# Shaping an antibody against a helical histidine kinase surface

A methionine, its flexible sulfur-bearing side chain set among leucines and a valine, lies near the end of a helix in the target, a histidine kinase from Bacteroidota. The binder is an antibody Fv. Its residues are marked HC (heavy chain) or LC (light chain) and numbered sequentially along each chain, while unmarked residues belong to the target. All structures and outcomes here are computed, and none comes from an experiment.

Target sequence: MDYKEYRKFAHDVKNHLTGASLQVQVLSMLLGEEQKDRIAQVADEIQKAGDKIADFQQKVKAAQQSSEDSKK

Starting design: VH: EVQLVESGGGLVKPGGSLRLSCAASGFTFGIYSMHWVRQAPGKGLEWVSSINSKNGNTYYADSVKGRFTISRDNSGNSLFLQMNSLRVEDTAVYYCARISFSRRGGLFSGALLNWGQGTLVTVSS VL: QSVLTQTPSASGTPGQRVTISCSGSRSYIAYAIVYWFQQFPGAAPQLLIYRGDIRPSGVPARFSGSKSDTSASLAISGLRSEDEAHYYCAAFRILKGLLVFGGGTKVTVL

A model of the two together, with the target as the first chain:
């Protein structure tokens, strides 16, 4: 898998997760108080997944830069 | 059509008090969170305070905590900002704002933000 | 400092494309509703873009928005003299009920 393919995959996954997080948050504004805590927990788990993808993408980007630097 | 009309601004000395009102029409007031935003002359926009639609929880910028109180009267379609211990730095135009979410159409058809025209508060010796 | 950082100024000649940026943490960009406002002197802010890229009815198509994890952009294509104004990004954190603003960008038409 080349870096460009990975970057597109990670970008697409993060976009789906952020979209899901926003949808869940909007739903919380439409539901009653008893459901708000559950919805907040779901949004938190979605955001954690998005953060994990973003962190891993930074590691992959750093490894790509080291590979390019070692060619010199 | 959605209308938000601020009133109650004026000239006041440092240490004084003012009460701002925002009259709302054209929407079901009680189901929306409401916000106060201000802008000092020649400066940028600054969030001041918010009040939650359902549980009534209130939130304040650090610069106004302990001095300002946000409240609402859902039966009277009104939002209020009680401003005590006013300082020269509180001089600004104060805007009332609503963030709406549509229950019709897709979930992404909401989150529209509406503003009032603003009311000027001048704090000067 | 502000949780949303904007470039303080931008300029262009009529017909050019001008892009304004707004940056912040993921909590204030990726996981929040991002707005762009236009403000003329003496007037209330007017909404140009919400949710990062959605243009409300009545806003000209030459205004467009985009959003990434930690930044949002407003582009003005076909710049006109009437576009000279201040532009603010804002973020609404839905579950917190928290609305924050960037410092603003003055757009000058040369």
């Amino acid at each position: 898998m080349d870096y460009k393919e990975y970057r597109k995959f990670a970008h697409d996954v993060k976009n789906h997760l952020t979209g899901a997080s926003l949808q869940v948050q909007v739903l919380s504004m439409l539901l009653g108080e008893e459901q708000k805590d559950r919805i907040a927990q779901v949004a938190d788990e979605i955001q954690k997944a998005g953060d994990k993808i973003a962190d891993f993408q930074q590691k992959v980007k750093a490894a790509q830069q080291s590979s390019e630097d070692s060619k010199k | 059509e959605v209308q938000l009309v601020e009133s109650g601004g004026g000239l006041v000395k440092p240490g004084g008090s003012l009460r701002l009102s925002c009259a709302a029409s054209g929407f079901t007031f009680g189901i929306y969170s409401m916000h106060w935003v201000r802008q000092a002359p020649g400066k940028g926009l600054e969030w001041v305070s918010s009040i939650n639609s359902k549980n009534g929880n209130t939130y304040y910028a650090d610069s106004v905590k302990g001095r300002f109180t946000i409240s609402r009267d859902n039966s009277g379609n009104s939002l209020f900002l009680q401003m005590n211990s006013l300082r020269v730095e509180d001089t600004a135009v104060y805007y009332c704002a609503r963030i709406s979410f549509s229950r019709r159409g897709g979930l992404f058809s909401g989150a529209l933000l509406n503003w009032g025209q603003g009311t000027l508060v001048t704090v000067s010796s | 400092q502000s949780v949303l950082t904007q470039t303080p100024s931008a300029s262009g000649t009529p017909g050019q494309r001008v892009t304004i940026s707004c940056s912040g943490s993921r909590s204030y960009i990726a996981y929040a509703i991002v707005y762009w406002f236009q403000q003329f002197p003496g007037a209330a802010p007017q909404l140009l873009i919400y949710r990062g890229d959605i243009r409300p009815s009545g806003v000209p198509a030459r205004f467009s928005g985009s959003k990434s994890d930690t930044s949002a952009s407003l582009a003005i294509s076909g710049l006109r003299s009437e576009d000279e104004a201040h532009y603010y990004c804002a973020a609404f954190r839905i579950l917190k009920g928290l609305l924050v603003f960037g410092g603003g960008t003055k757009v000058t038409v040369l």

Each round changes the parent sequence, meaning the best design so far.

## Round 1: HC N52T

How does HC N52T, in CDR-H2, compare with the starting design in affinity?

Prediction: It falls short. Neither version has a reliable pose on the target, so contacts cannot explain why threonine fares worse than asparagine.

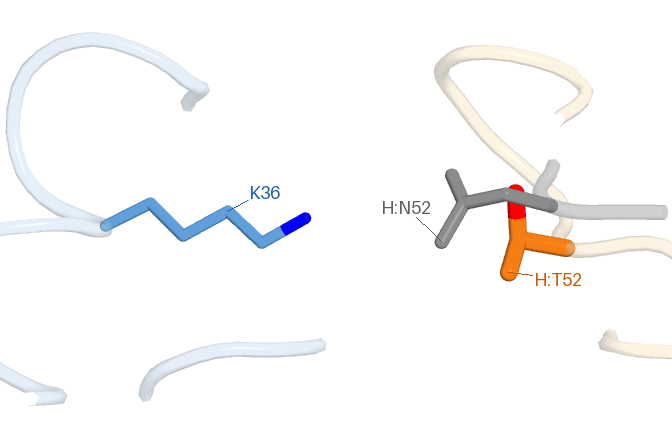
HC N52T is shown with target Lys36, with the old side chain gray, the new one orange and the target blue. The close-ups each come from a single predicted structure, whose polar contacts are dashed; only those that persist from model to model count as bonds in the text.

## Round 2: HC N55R

Does HC N55R, also in CDR-H2, undermine the parent sequence?

Prediction: Yes, modelled binding weakens. The change adds length and positive charge, but the pose remains uncertain and offers no explanation.

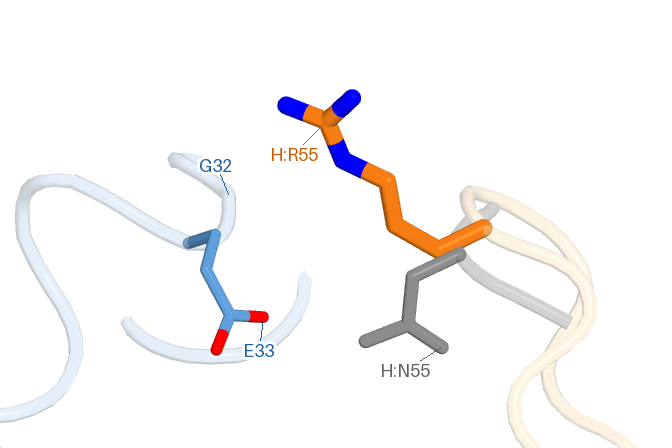
HC N55R appears with target Gly32 and Glu33, the old binder laid onto the new pose.

## Round 3: HC F101I

Is it true that HC F101I, in CDR-H3, leaves binding unaffected?

Prediction: No, binding is expected to rise, and the change is kept. A credible pose emerges, with the isoleucine against Val26, Met29 and Leu30. A compact, branched side chain may fit this hydrophobic patch better than a broad ring.

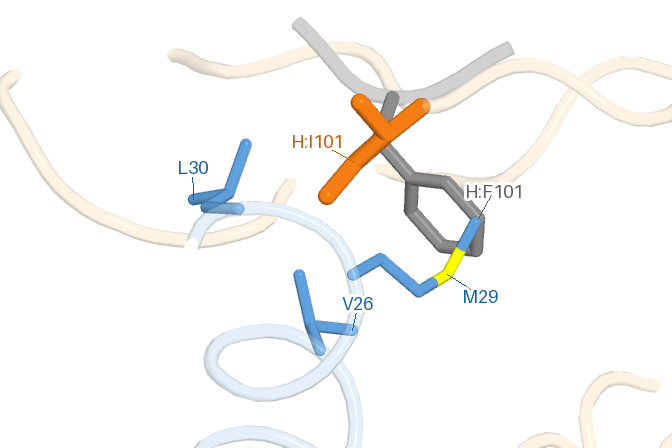
HC F101I is shown with target Val26, Met29 and Leu30.

## Round 4: HC N57R and HC F108Y

How does a variant with HC N57R and HC F108Y compare with the parent sequence?

Prediction: It outperforms the parent, and both changes carry forward. In CDR-H2, arginine forms a salt bridge with Glu33 where asparagine has no lasting contact. In CDR-H3, tyrosine keeps the backbone hydrogen bond to Gln23 and extends the packing from Val26 to Leu27 and Leu30. LC Ser27 also gains a hydrogen bond to Gln47. Neither change can be credited alone.

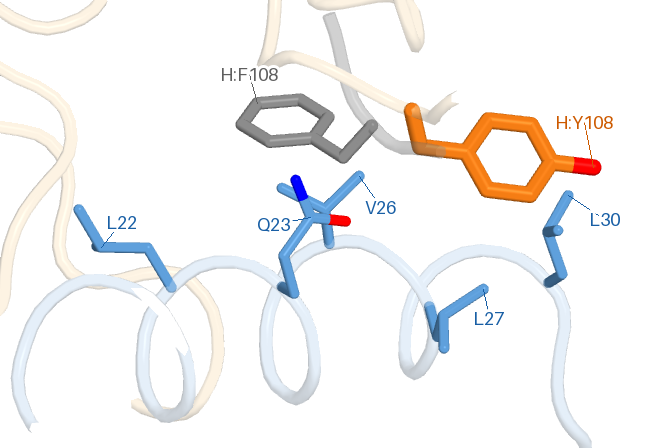
HC F108Y is shown with target Leu22, Gln23, Val26, Leu27 and Leu30.

## Round 5: LC A32G

Does LC A32G, in CDR-L1, undercut what the parent sequence does well?

Prediction: Yes, severely, and the pose becomes unreliable. The alanine only grazes Leu22, so lost contact explains little. Glycine may make the loop too flexible.

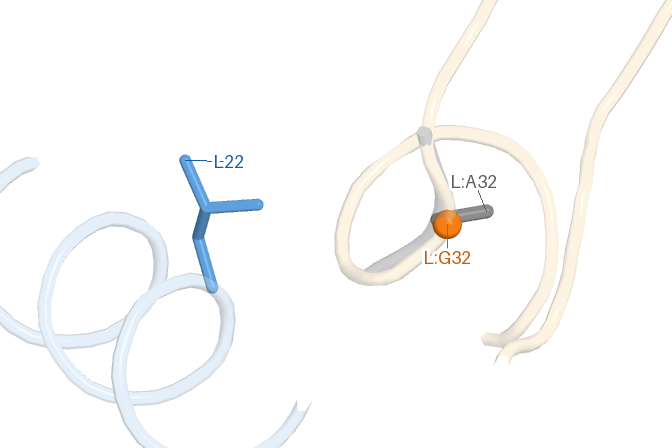
LC A32G is shown with target Leu22.

## Round 6: HC I101T

Would binding stay the same with HC I101T?

Prediction: No, computed binding drops. Threonine still meets Val26, Met29 and Leu30, but hydrogen bonds from HC Asn55 to Glu33 and LC Ser27 to Gln47 disappear. Its hydroxyl probably suits this oily patch less well than isoleucine's hydrocarbon.

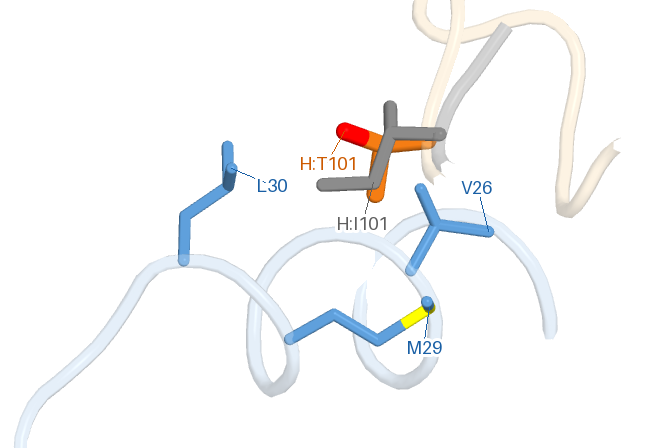
HC I101T appears with target Val26, Met29 and Leu30.

## Round 7: HC G110F

Where does HC G110F, in CDR-H3, stand against the parent sequence?

Prediction: It falls behind. Glycine scarcely reaches Val26, whereas phenylalanine rests on Leu22 and Val26. LC Tyr31 gains hydrogen bonds to Asp51 and the Gln47 backbone but stops packing against Thr18 and Ser21, and LC Ser27 loses its bond to Gln47. The added bulk seems to shift the light chain's grip.

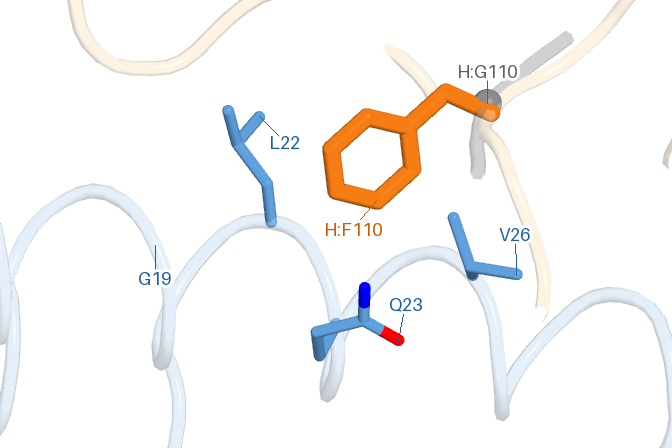
HC G110F is shown with target Gly19, Leu22, Gln23 and Val26.

## Round 8: HC K54F and LC Y31H

Do HC K54F and LC Y31H undermine the parent sequence?

Prediction: Yes, greatly, leaving no dependable pose. In the parent, HC Lys54 in CDR-H2 only brushes Met29, Leu30 and Leu31, while LC Tyr31 in CDR-L1 lies against Thr18, Ser21 and Gln47 and makes a backbone hydrogen bond to Gln25. Histidine may cover that surface poorly, though either change could be responsible.

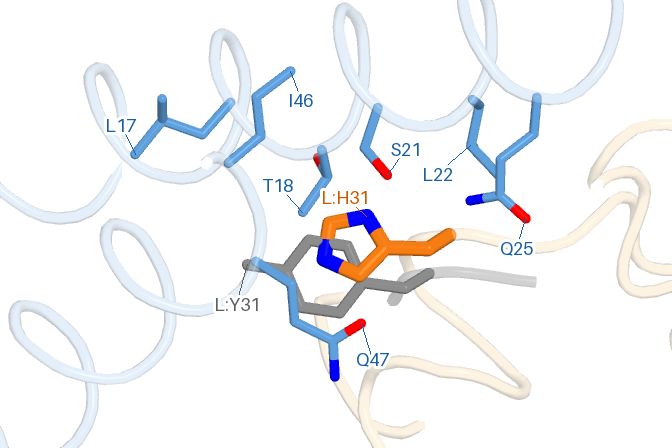
LC Y31H, laid onto the earlier pose, appears with target residues including Thr18, Ser21, Gln25 and Gln47.

## Round 9: LC A30H and LC Y31Q

Is binding indifferent to LC A30H and LC Y31Q, neighbours in CDR-L1?

Prediction: No, modelled binding drops sharply and the pose is uncertain. Histidine replaces an alanine that skims Thr18 and Leu22, and glutamine removes the tyrosine ring. Crowding and lost aromatic packing are both plausible causes.

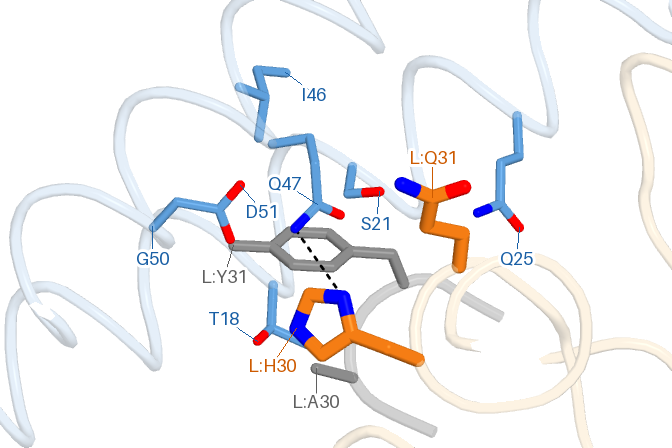
LC A30H and LC Y31Q appear with target residues including Thr18, Ser21, Gln25 and Gln47.

## Round 10: HC Y108L

How does HC Y108L compare with the parent sequence in affinity?

Prediction: Its computed affinity is higher, and it becomes the parent. Leucine retains the backbone hydrogen bond to Gln23 and the packing against Val26 and Leu27, while giving up Leu30. Fit against the helix appears to matter more here than reach.

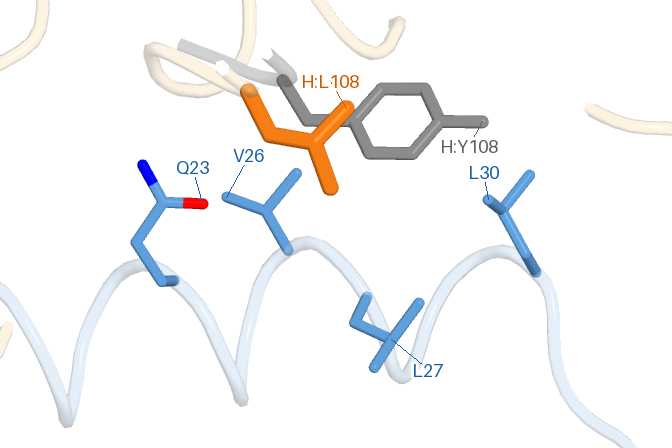
HC Y108L is shown with target Gln23, Val26, Leu27 and Leu30.

## Round 11: LC R51Q and LC I94K

Do LC R51Q and LC I94K erode the strengths of the parent sequence?

Prediction: Yes, badly, and no trustworthy pose remains. In the parent, LC Arg51 in CDR-L2 lightly touches Leu22 and Gln23, and LC Ile94 in CDR-L3 sits against Gln25, Val26 and Met29. Burying lysine's charge there is likely costly, but the two effects cannot be separated.

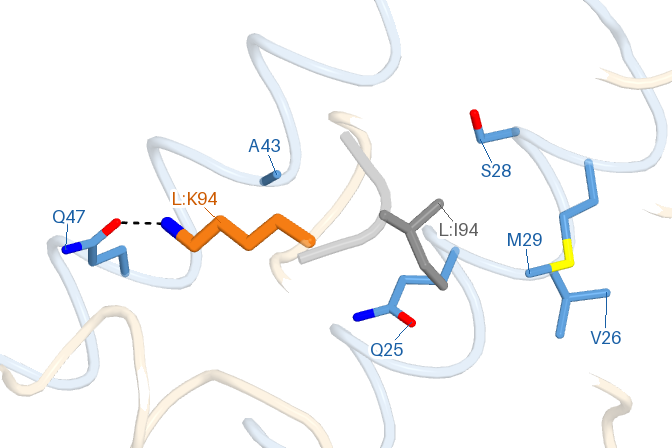
LC I94K appears with target residues including Gln25, Val26 and Met29.

## Round 12: LC Y31I and LC L95Y

Is it true that LC Y31I with LC L95Y leaves binding as it is?

Prediction: No, binding is expected to fall steeply, with no settled pose. Isoleucine removes the ring that covers Thr18, Ser21 and Gln47. Tyrosine may be too large where the CDR-L3 leucine nestles among Gln25, Ile39 and Ala40. Either could account for the loss.

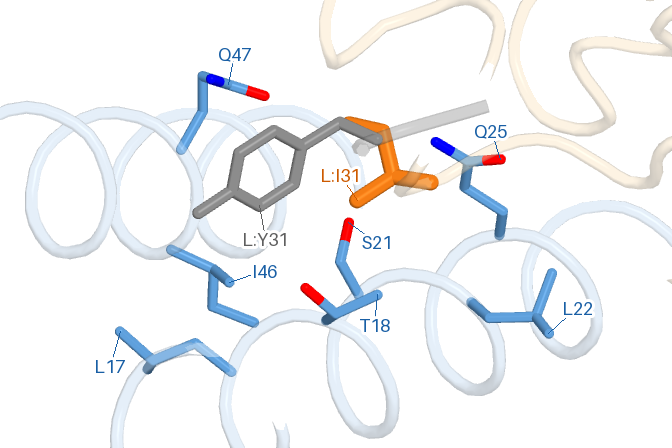
LC Y31I appears with target residues including Thr18, Ser21, Gln25 and Gln47.

## Round 13: LC R51I

How does LC R51I alone measure up to the parent sequence?

Prediction: It falls far short and cannot be placed reliably. The arginine's marginal contacts with Leu22 and Gln23 do not explain so large an effect. It may instead support the surrounding loops.

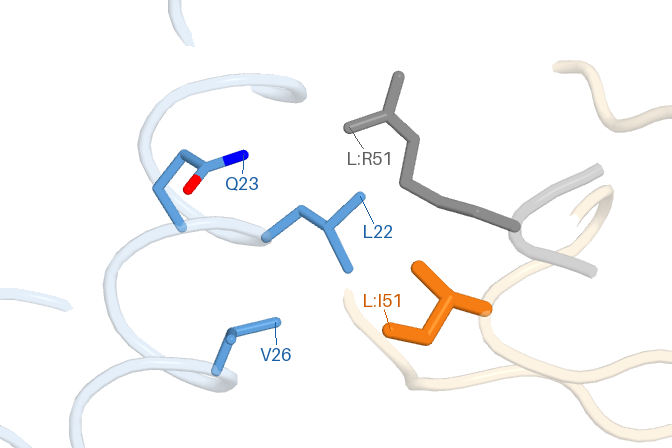
LC R51I is shown with target Leu22, Gln23 and Val26.

## Round 14: HC K54I and HC N55E

Do HC K54I and HC N55E work against the parent sequence?

Prediction: Yes, strongly. Isoleucine loses the lysine's packing against Leu31. Glutamate, replacing an asparagine that now only grazes Glu33, presses against that residue and hydrogen bonds to its backbone, bringing two negative charges together. Repulsion, lost packing or both may outweigh the new bond.

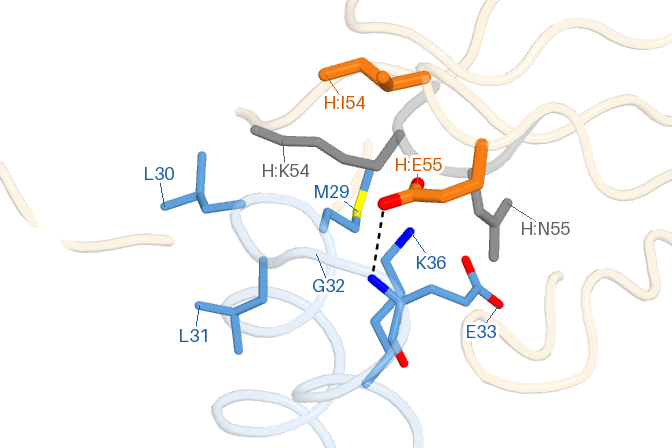
HC K54I and HC N55E appear with target Met29 through Glu33 and Lys36.

## Round 15: HC L108N

Would HC L108N leave binding untouched?

Prediction: No, computed binding drops a long way. Asparagine hydrogen bonds to Gln23, and LC Ile94 gains a backbone hydrogen bond to Gln25, but the packing against Val26 and Leu27 is gone. Since leucine and asparagine are similar in size, the likely cause is lost hydrophobic surface.

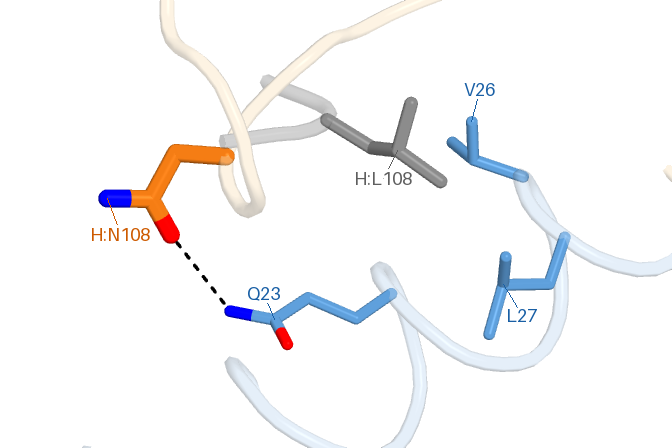
HC L108N is shown with target Gln23, Val26 and Leu27.

## Round 16: HC G110N

How does HC G110N fare beside the parent sequence?

Prediction: It falls short. Asparagine adds only a glancing contact with Met29 to glycine's faint one with Val26, and LC Leu95 loses its packing against Ala40. Even a modest side chain here may disturb the fit.

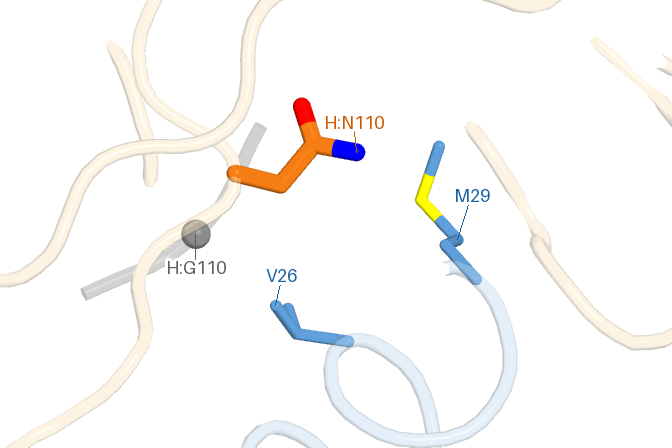
HC G110N is shown with target Val26 and Met29.

## Round 17: HC G110Y

Does HC G110Y undermine the parent sequence?

Prediction: Yes, by a wide margin. Tyrosine contacts Val26 more fully than glycine does, but LC Ser27 loses its hydrogen bond to Gln47. Together with phenylalanine and asparagine, this suggests that the loop needs glycine's small size or backbone freedom.

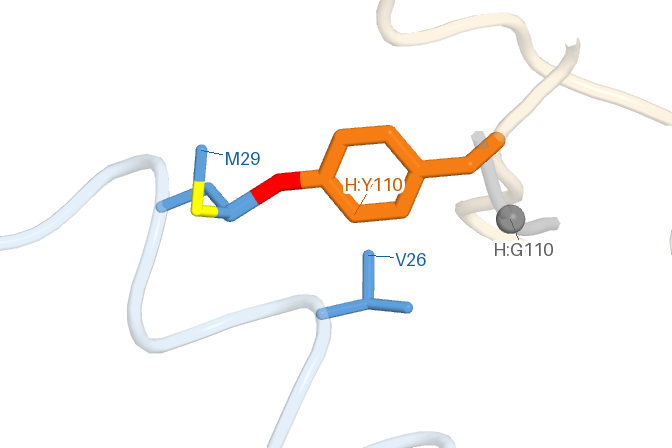
HC G110Y appears with target Val26 and Met29, the old binder laid onto the new pose.

## Round 18: HC I99R and HC L108F

Is binding unaffected by HC I99R and HC L108F, both in CDR-H3?

Prediction: No, modelled binding falls heavily and the pose becomes doubtful. Arginine puts a charge where isoleucine just reaches Met29, and phenylalanine replaces the leucine lying on Val26 and Leu27. That phenylalanine allows a credible pose in round 3, which casts suspicion on the arginine without isolating it.

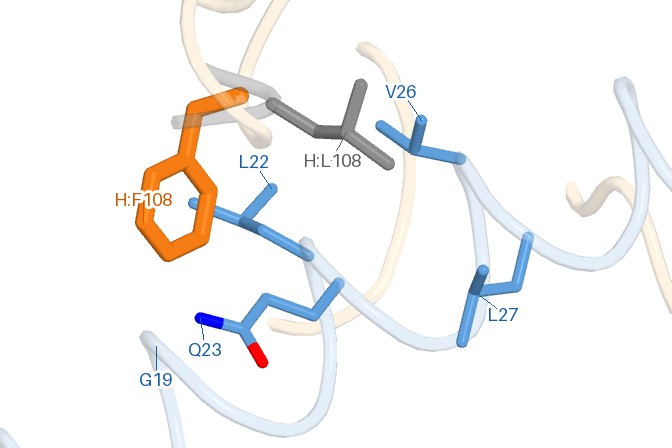
HC L108F appears with target residues including Gln23, Val26 and Leu27.

## What this target wants from a binder

The best design comes from round 10 and carries HC N57R, HC F101I and HC F108L relative to the start. It is predicted to bind far better than the starting design, with moderate confidence in its interface.

Final design: VH: EVQLVESGGGLVKPGGSLRLSCAASGFTFGIYSMHWVRQAPGKGLEWVSSINSKNGRTYYADSVKGRFTISRDNSGNSLFLQMNSLRVEDTAVYYCARISISRRGGLLSGALLNWGQGTLVTVSS VL: QSVLTQTPSASGTPGQRVTISCSGSRSYIAYAIVYWFQQFPGAAPQLLIYRGDIRPSGVPARFSGSKSDTSASLAISGLRSEDEAHYYCAAFRILKGLLVFGGGTKVTVL

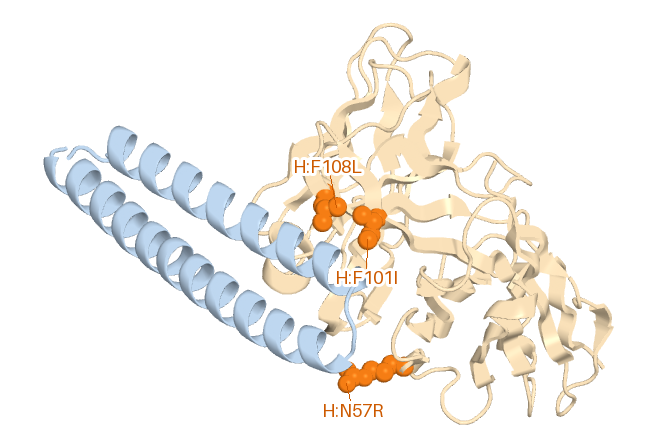
The final complex shows the target in pale blue and the binder in pale orange, with side chains that differ from the start as orange spheres.

The predictions favor branched, nonpolar side chains on the patch formed by Val26, Leu27, Met29 and Leu30. HC Ile101 and HC Leu108 have the clearest support, with HC Ala111 and LC Ile94 sharing the patch and LC Leu95 reaching Ile39 and Ala40. Keeping the aromatic LC Tyr31 also looks favorable, although it is only ever replaced alongside another change.

Around this core, the model pairs opposite charges: HC Arg57 with Glu33, LC Arg26 with Asp51 and Asp55, and the framework residue LC Asp69 with Lys14. HC Lys54 rests against Leu31, and LC Ser27 hydrogen bonds to Gln47. None of these is tested alone.

The predictions disfavor polar side chains at HC 101 and HC 108, and possibly an acidic one beside Glu33. They also favor leaving HC Gly110, LC Ala32 and LC Arg51 in place: these hardly touch the target, yet every replacement tried fares worse.